# A minibinder against an HTH arsR-type domain-containing protein

The target, an HTH arsR-type domain-containing protein: MDMNYNKYDEDAEMLKALAHPVRLCIVNGLLGKGTCNVSFMQNCLGMPQSTVSQHLQKLRVAGIVKGERTGTEITYSVCNPKVEKILEILNT

The starting binder, 86 residues long: MSPQLKDSIEVILSGFKKLFDKEVYEEVKDFLDNVDPEDKEMNQKLNEFAQIINFYMGGGELSEEEIKADFLKEFEKLKEYKKSKQ

A model of the two together, with the target as the first chain:
Amino acid sequence: MDMNYNKYDEDAEMLKALAHPVRLCIVNGLLGKGTCNVSFMQNCLGMPQSTVSQHLQKLRVAGIVKGERTGTEITYSVCNPKVEKILEILNT
Amino acid sequence: MSPQLKDSIEVILSGFKKLFDKEVYEEVKDFLDNVDPEDKEMNQKLNEFAQIINFYMGGGELSEEEIKADFLKEFEKLKEYKKSKQ
Repeated sequence: MDMNYNKYDEDAEMLKALAHPVRLCIVNGLLGKGTCNVSFMQNCLGMPQSTVSQHLQKLRVAGIVKGERTGTEITYSVCNPKVEKILEILNT
Repeated sequence: MSPQLKDSIEVILSGFKKLFDKEVYEEVKDFLDNVDPEDKEMNQKLNEFAQIINFYMGGGELSEEEIKADFLKEFEKLKEYKKSKQ
């Protein structure tokens, strides 16, 4: 048994970032839709841009989502294969 | 003032306060103080600008100089839009 727990640092941060109902909802929506812009998420969640952006930032720092800017539009997508599998399990 | 417009303005002012000197910050604040809260197209543009600011301030691939240049470029576009409405 490998007792070096430091190898779990990234997975632990990823799980911490997922441990929120709004962030789970965002990730599930992105997995279903493929990509989504911030304005669409604001409308779907009924939340201000700053609140949605704070959740997206936590997901982004944890390596779960990535953002891309095109002109004035910011779109996000899931970029972590483990997260897709986790959400599949949660949706059973 | 709508909660969405207030939120956008606060994000923009906070971003400019962190990155720019007082002269630039005061120019942006004066511009935002004088927007028509009933101009829905301007309100949408401010929401988009706030999203850009939050995107780059949250960490990123761009240098501070690139971020500052981008914020100024987007602010100039807002000023041009306002002039076009006169």

The site combines helices and strands of the target. Its helical part is largely polar, presenting Ser39, Gln42, Gln49, Ser50, Gln57 and Arg60, while the strands and an adjoining loop supply Gly67, Arg69, Thr72 and Ile74. The binder lays helix 3 across both parts. Its helix 1 meets target Pro48 and Ser50, and its helix 4 offers acidic side chains to target Arg69.

All structures and binding outcomes described here are computational estimates, and none has been measured. Each design is made from the running best, initially the starting binder, and compared with it.

Design 1. In the presence of Val11Thr, predicted binding appears greatly enhanced. In helix 1, valine only grazes target Gln49 and Ser50. Threonine has nearly the same shape but trades a methyl for a hydroxyl, which hydrogen-bonds to Gln49. Binder Asp7 also gains a hydrogen bond to that glutamine, and binder Asn47 and Ala50 now pack against it, suggesting that the hydroxyl helps organize a whole polar cluster. This design becomes the running best, and Thr11 is carried forward.

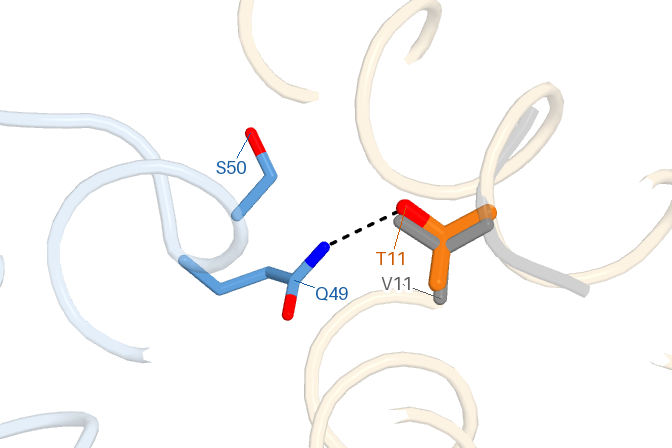
Val11Thr beside target Gln49 and Ser50, with the old side chain in gray, the new one in orange and target residues in blue. The close-ups each come from a single predicted structure, whose polar contacts are dashed; the text goes by what most predictions agree on, which may be fewer bonds.

Design 2. Put simply, Gln4Tyr is predicted to make the binder stick about as tightly as before. Gln4, in helix 1, rests on target Pro48. The larger tyrosine covers both Met47 and Pro48 and hydrogen-bonds to the target backbone at Gly46 and Met47. The added contacts bring no clear benefit, for reasons the structure does not reveal, and the running best stands.

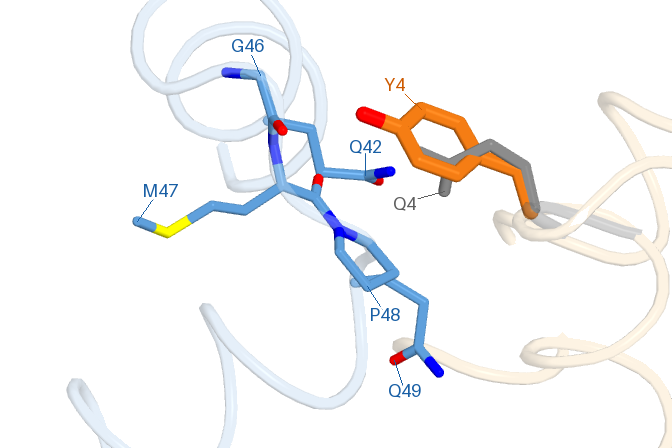
Gln4Tyr with target Gln42, Gly46, Met47, Pro48 and Gln49.

Design 3. After Gly58Lys, Gly60Gln and Glu74Asp, the binder is expected to bind much as before. Lys58, in helix 3, packs against target Gln57, and its backbone hydrogen bond shifts from that residue to target Arg60, which loses its bonds to the backbone of binder Phe55 and Gly59. Loop residue Gln60 remains peripheral. In helix 4, Asp74 keeps the salt bridge to target Arg69, although binder Asp70 loses its own. Gains and losses may cancel, and the mutations are not kept.

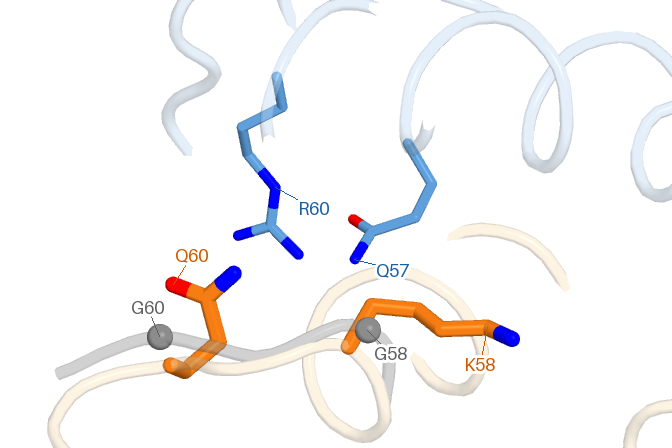
Gly58Lys and Gly60Gln near target Gln57 and Arg60.

Design 4. The Ala50Thr mutation is predicted to leave the binder far less able to bind. The alanine in helix 3 fits against target Gln49, whereas threonine hardly meets it. Binder Asp7 and Thr11 both lose their hydrogen bonds to that glutamine, and Asp7 comes away from target Pro48. A larger, branched side chain seems to disturb the cluster around it.

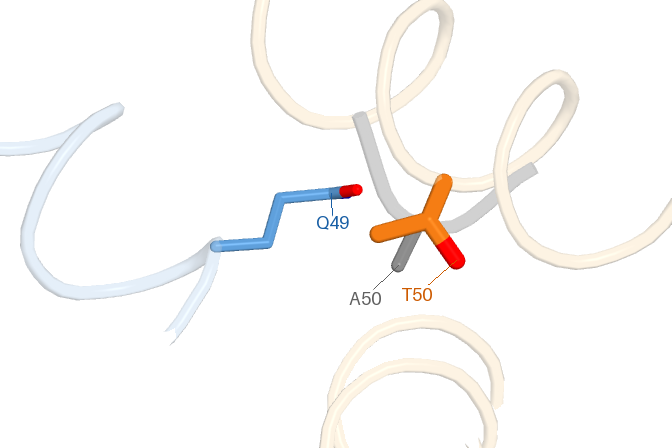
Ala50Thr beside target Gln49.

Design 5. According to the prediction, the Asn47His variant binds far worse than the running best. Asn47, in helix 3, hydrogen-bonds to target Gln42 and lies against Gln49, but histidine makes no lasting contact. Binder Gln51 also loses its bond to Gln42, and binder Asp7 and Ala50 lose packing. A new bond from binder Asn54 to target Ser53 does not compensate. The ring probably fits poorly where the compact amide sits.

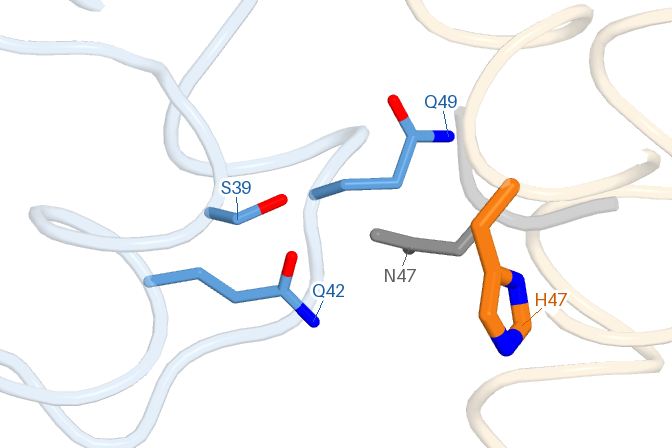
Asn47His with target Ser39, Gln42 and Gln49.

Design 6. Following Phe55Gln, computed binding is sharply reduced. The phenyl ring projects from helix 3 onto target Arg60, Gly67 and Ile74, where the glycine's lack of a side chain leaves room for a broad, flat group. With glutamine, the binder cannot be placed reliably on the target. A flexible polar side chain is presumably a poor substitute for the ring.

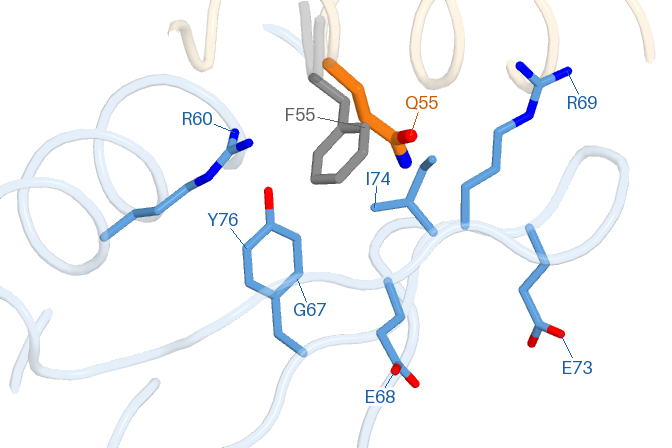
Phe55Gln laid onto the earlier design's pose, with target residues including Arg60, Gly67 and Ile74.

Design 7. With Gln4Lys, Gln51Leu and Ile52Asp present, predicted binding appears greatly diminished, and no dependable bound structure emerges. In helix 3, leucine cannot supply the hydrogen bonds that Gln51 makes to target Ser39 and Gln42. Aspartate puts a charge where Ile52 packs against target Arg69 and Thr72, and lysine changes the residue resting on target Pro48. Any of these could contribute.

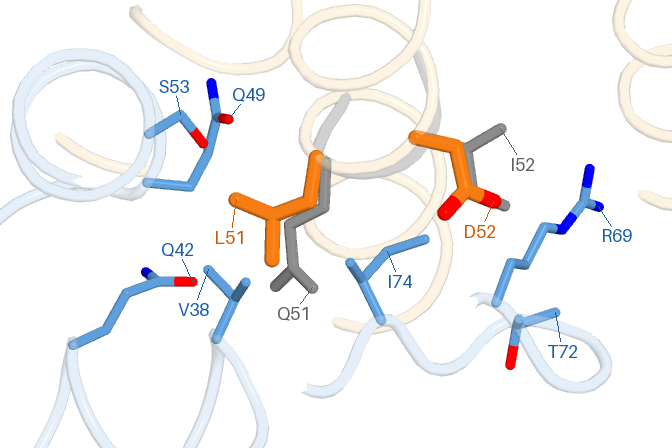
Gln51Leu and Ile52Asp laid onto the earlier design's pose, near target Val38, Gln42, Gln49, Arg69 and Thr72.

Design 8. Together, Asp7Glu, Glu48Val and Gly60Leu are predicted to make the binder stick far less tightly, and its position becomes uncertain. Asp7, in helix 1, hydrogen-bonds to target Gln49 and Ser50, including the Ser50 backbone, an arrangement the longer glutamate may overshoot. Valine cannot reproduce the bond from binder Glu48 to target Thr72, and leucine may constrain the binder's loop. These effects cannot be separated.

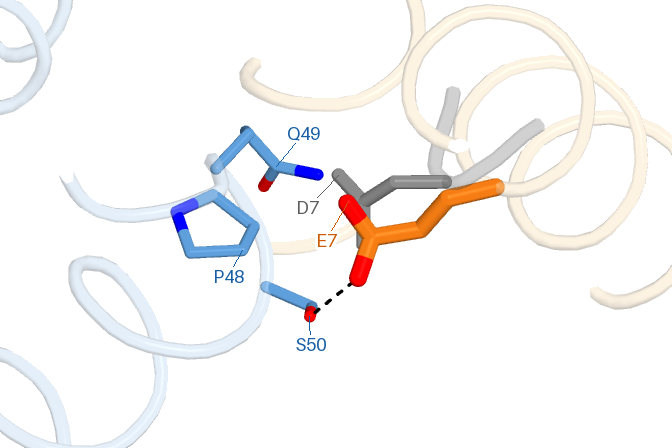
Asp7Glu with target Pro48, Gln49 and Ser50.

Design 9. After Ile52Val, the binder is expected to bind more loosely. Valine still lies against target Arg69 and Thr72, so the contact partners alone do not explain the decline. Being a carbon smaller, it may cover the nonpolar parts of those residues less completely.

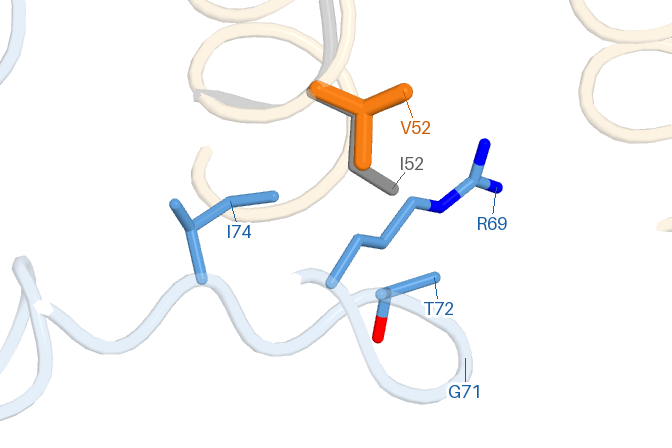
Ile52Val among target Arg69, Gly71, Thr72 and Ile74.

Design 10. As modelled, Ala50Leu leaves the binder much less able to bind. Leucine replaces the methyl group that meets target Gln49, and no trustworthy complex results. Since polar threonine and nonpolar leucine both fare badly here, size is a likelier constraint than polarity.

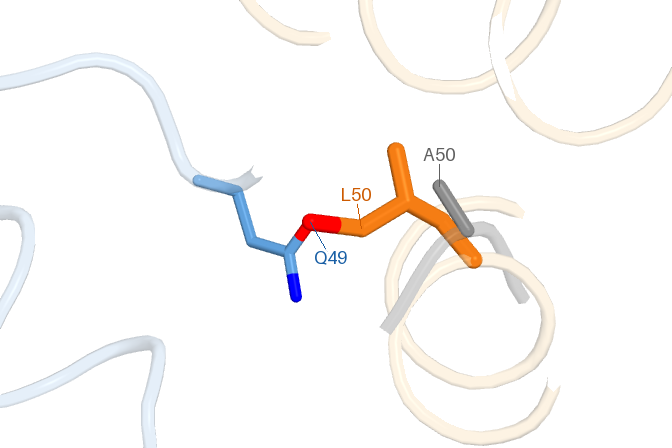
Ala50Leu beside target Gln49.

Design 11. The prediction has Asn47Gln binding far worse than the running best. The amide is retained on a longer stem, yet it loses the hydrogen bond to target Gln42 and only brushes Gln49. Binder Asp7 and Thr11 lose their bonds to Gln49 as well. Taken with the histidine result, this suggests that the position needs a particular reach as well as a polar group.

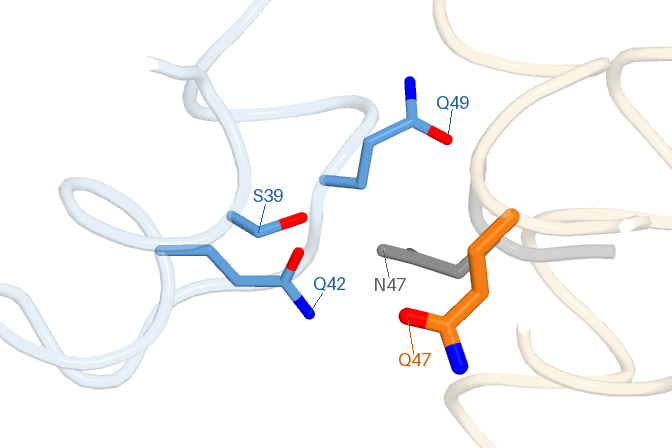
Asn47Gln with target Ser39, Gln42 and Gln49.

Design 12. Following Asp7Ala, Glu48Val and Ile52Thr, predicted binding falls steeply, and the bound arrangement is unresolved. Alanine removes the carboxylate that engages target Gln49 and Ser50, valine removes the one beside target Thr72, and threonine offers less nonpolar surface to target Arg69. With separate parts of the interface altered at once, no single mutation can be blamed.

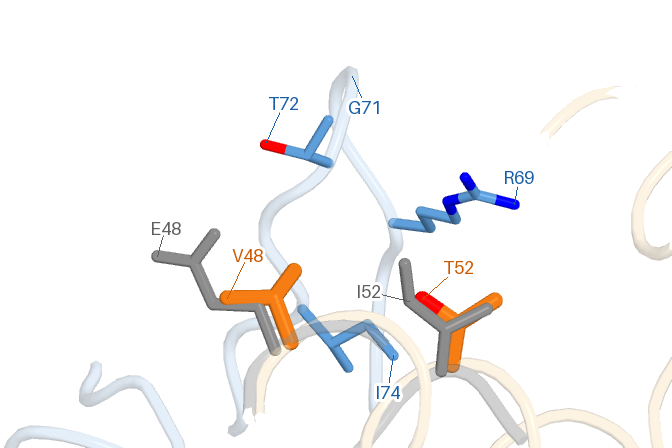
Ile52Thr and Glu48Val near target Arg69, Gly71, Thr72 and Ile74.

Design 13. In the presence of Asn47Thr, Tyr56Trp and Gly59Lys, all in helix 3, computed binding appears much diminished. Thr47 lacks the hydrogen bond to target Gln42. Trp56 scarcely reaches target Arg69, which tyrosine both bonds to and packs against. Lys59 keeps the backbone bond to target Arg60 and adds packing on Val61, while binder Gly58 loses its bond to target Gln57. The lost polar contacts plausibly outweigh the new packing.

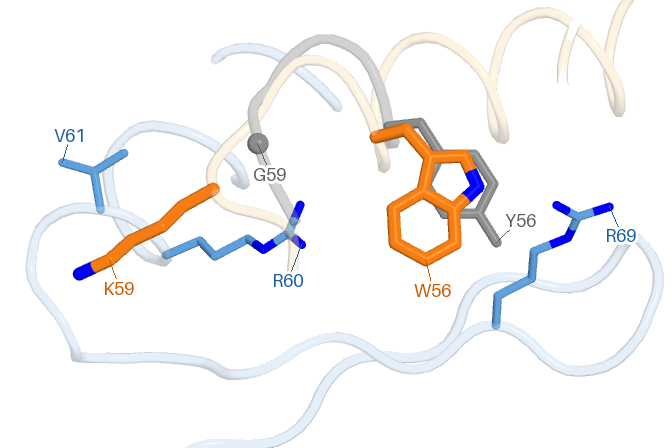
Gly59Lys and Tyr56Trp with target Arg60, Val61 and Arg69.

Design 14. In short, Asp7Leu, Ala50Tyr and Gly58Asn are predicted to make the binder stick far less tightly, with no reliable placement on the target. The leucine side chain cannot hydrogen-bond to target Gln49 or Ser50, and asparagine adds bulk where the binder's backbone meets target Gln57. The earlier results at binder position 50 suggest that the large tyrosine could be damaging enough alone.

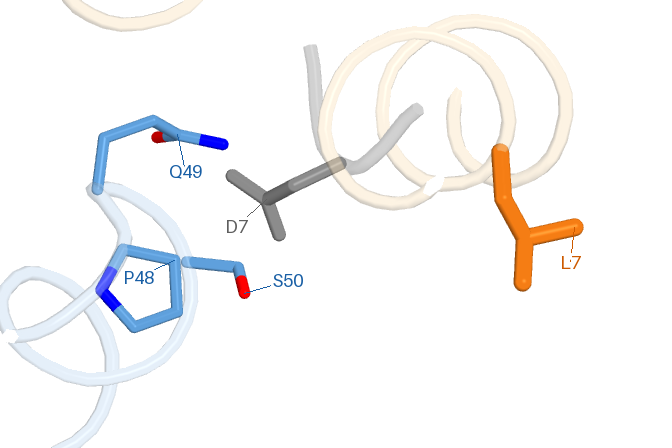
Asp7Leu laid onto the earlier design's pose, beside target Pro48, Gln49 and Ser50.

Design 15. After Ile52Arg, Asn54Asp and Tyr56Glu in helix 3, the binder is expected to bind more loosely. Asp54 preserves the hydrogen bond to target Gln49 and the packing on Ser53, and Glu56 forms a salt bridge with target Arg69. Arg52, however, only skims target Arg69, Gly71 and Ile74, and brings like charges close. Binder Asp7, Thr11 and Asn47 also lose contacts with Gln49. These losses may mask any value in the salt bridge.

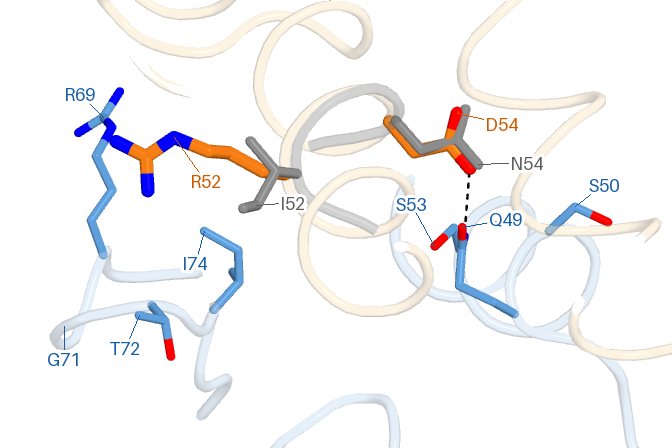
Asn54Asp and Ile52Arg with target residues including Gln49, Ser53, Arg69 and Thr72.

Design 16. The combination of Asn47Asp, Ile52Gln and Phe55Val is predicted to leave the binder far less able to bind, and it yields no convincing complex. It puts a charge beside target Gln42, a polar group against target Arg69 and Thr72, and a short side chain in place of the ring over target Gly67. Each position has already proved sensitive alone, so all may contribute.

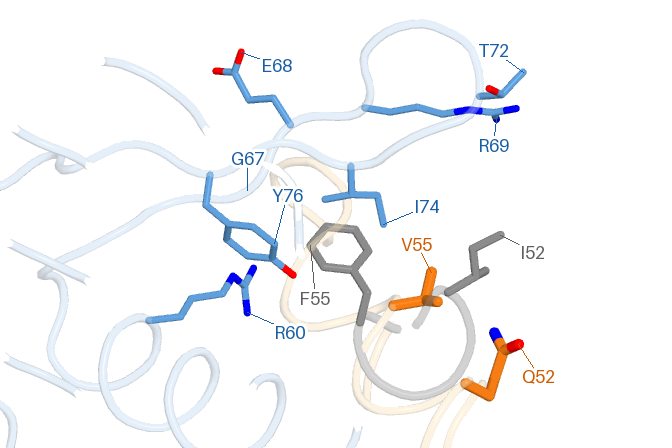
Phe55Val and Ile52Gln near target Arg60, Gly67, Arg69, Thr72 and Ile74.

Design 17. According to the prediction, Asp70Glu binds far worse than the running best. Either acid forms a salt bridge from helix 4 to target Arg69, and no other contact changes. The contacts do not account for so large a drop, which shows that preserving a charge pair need not preserve predicted affinity.

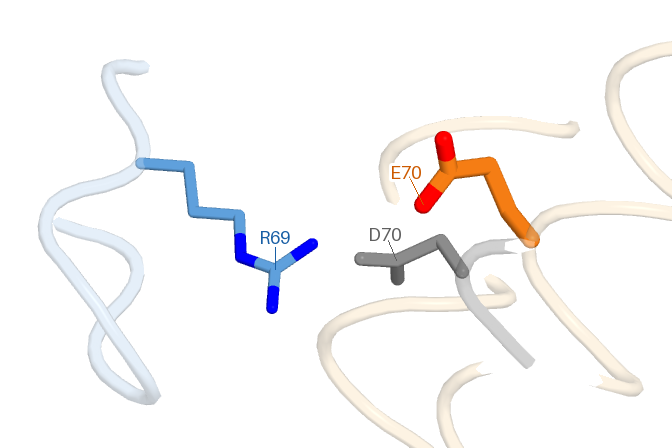
Asp70Glu beside target Arg69.

Design 18. Following Gln44Phe, Glu48Asp and Phe55Asp, computed binding is greatly reduced, and the binder finds no well-defined position. Gln44, in helix 3, has no stable target contact to lose, while Asp48 shortens the reach toward target Thr72. Asp55 replaces the ring over target Gly67 and Ile74 with a small charged group. That is a likely liability given Phe55Gln, though it is not isolated here.

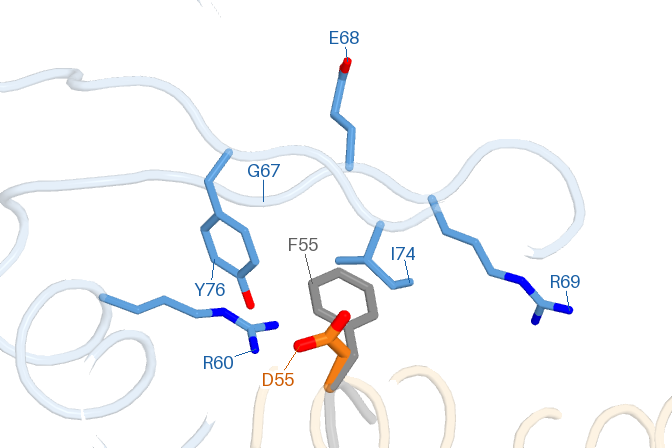
Phe55Asp laid onto the earlier design's pose, with target Arg60, Gly67, Glu68, Arg69, Ile74 and Tyr76.

Design 19. In the presence of Gln4Tyr, Phe55Tyr and Tyr56Glu, predicted binding appears enhanced. Tyr55 keeps the contacts of phenylalanine, extends its packing to target Arg69 and Tyr76, and hydrogen-bonds to the Gly67 backbone, presumably through its hydroxyl. Glu56 exchanges tyrosine's contacts with Arg69 for a salt bridge. Tyr4 covers target Met47 and Pro48 and bonds to the Met47 backbone, while binder Gly59 loses its backbone bond to target Arg60. Gln4Tyr is neutral alone and Tyr56Glu appears earlier in a poorer design, so Phe55Tyr is a tempting explanation, but the gain can be assigned only to the set. All three are kept in the new running best.

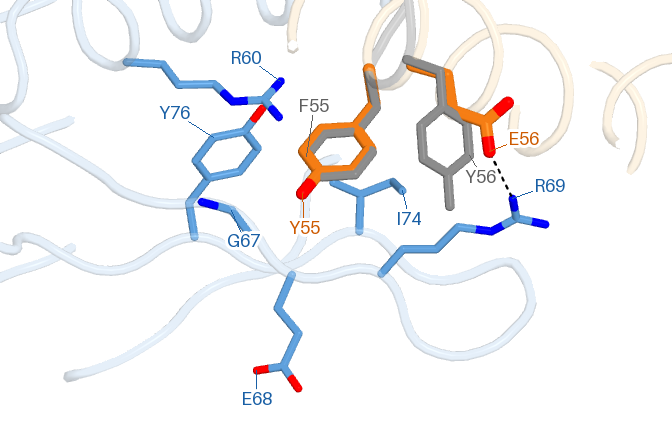
Phe55Tyr and Tyr56Glu with target Arg60, Gly67, Glu68, Arg69, Ile74 and Tyr76.

The best design overall is design 19, which carries Gln4Tyr, Val11Thr, Phe55Tyr and Tyr56Glu. Its interface is modelled with confidence, and it is predicted to bind far better than the starting binder.

Its sequence: MSPYLKDSIETILSGFKKLFDKEVYEEVKDFLDNVDPEDKEMNQKLNEFAQIINYEMGGGELSEEEIKADFLKEFEKLKEYKKSKQ

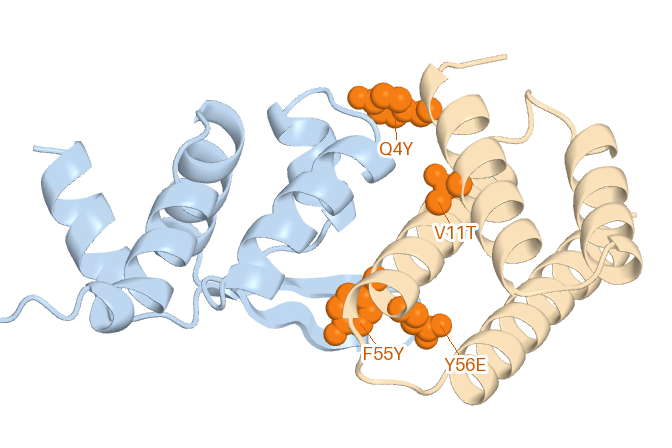
The whole final complex, with the target in pale blue, the binder in pale orange and the side chains that differ from the start as orange spheres.

Against this target, the predictions favor a closely fitted polar cluster around target Gln49, with further hydrogen bonds to Ser39, Gln42 and Ser50. On the binder, that means a small hydroxyl-bearing threonine at position 11, the short amide of asparagine at 47 and a side chain as small as alanine at 50. Binder Asp7, Gln51 and Asn54 complete the cluster, and Glu48 engages target Thr72, although these positions are tested only in combinations.

At the target's strands, the predictions favor an aromatic ring at binder position 55, with tyrosine able to reach the Gly67 backbone, and the full nonpolar bulk of isoleucine at 52. Acidic binder residues at 56, 70 and 74 surround target Arg69, with aspartate preferred to glutamate at 70. Binder position 4 accepts either glutamine or tyrosine. The changes to avoid are enlarging residue 50, altering the reach of 47, trimming 52, lengthening 70 and removing the ring at 55, along with any combination that pulls the binder's hydrogen bonds away from target Gln49.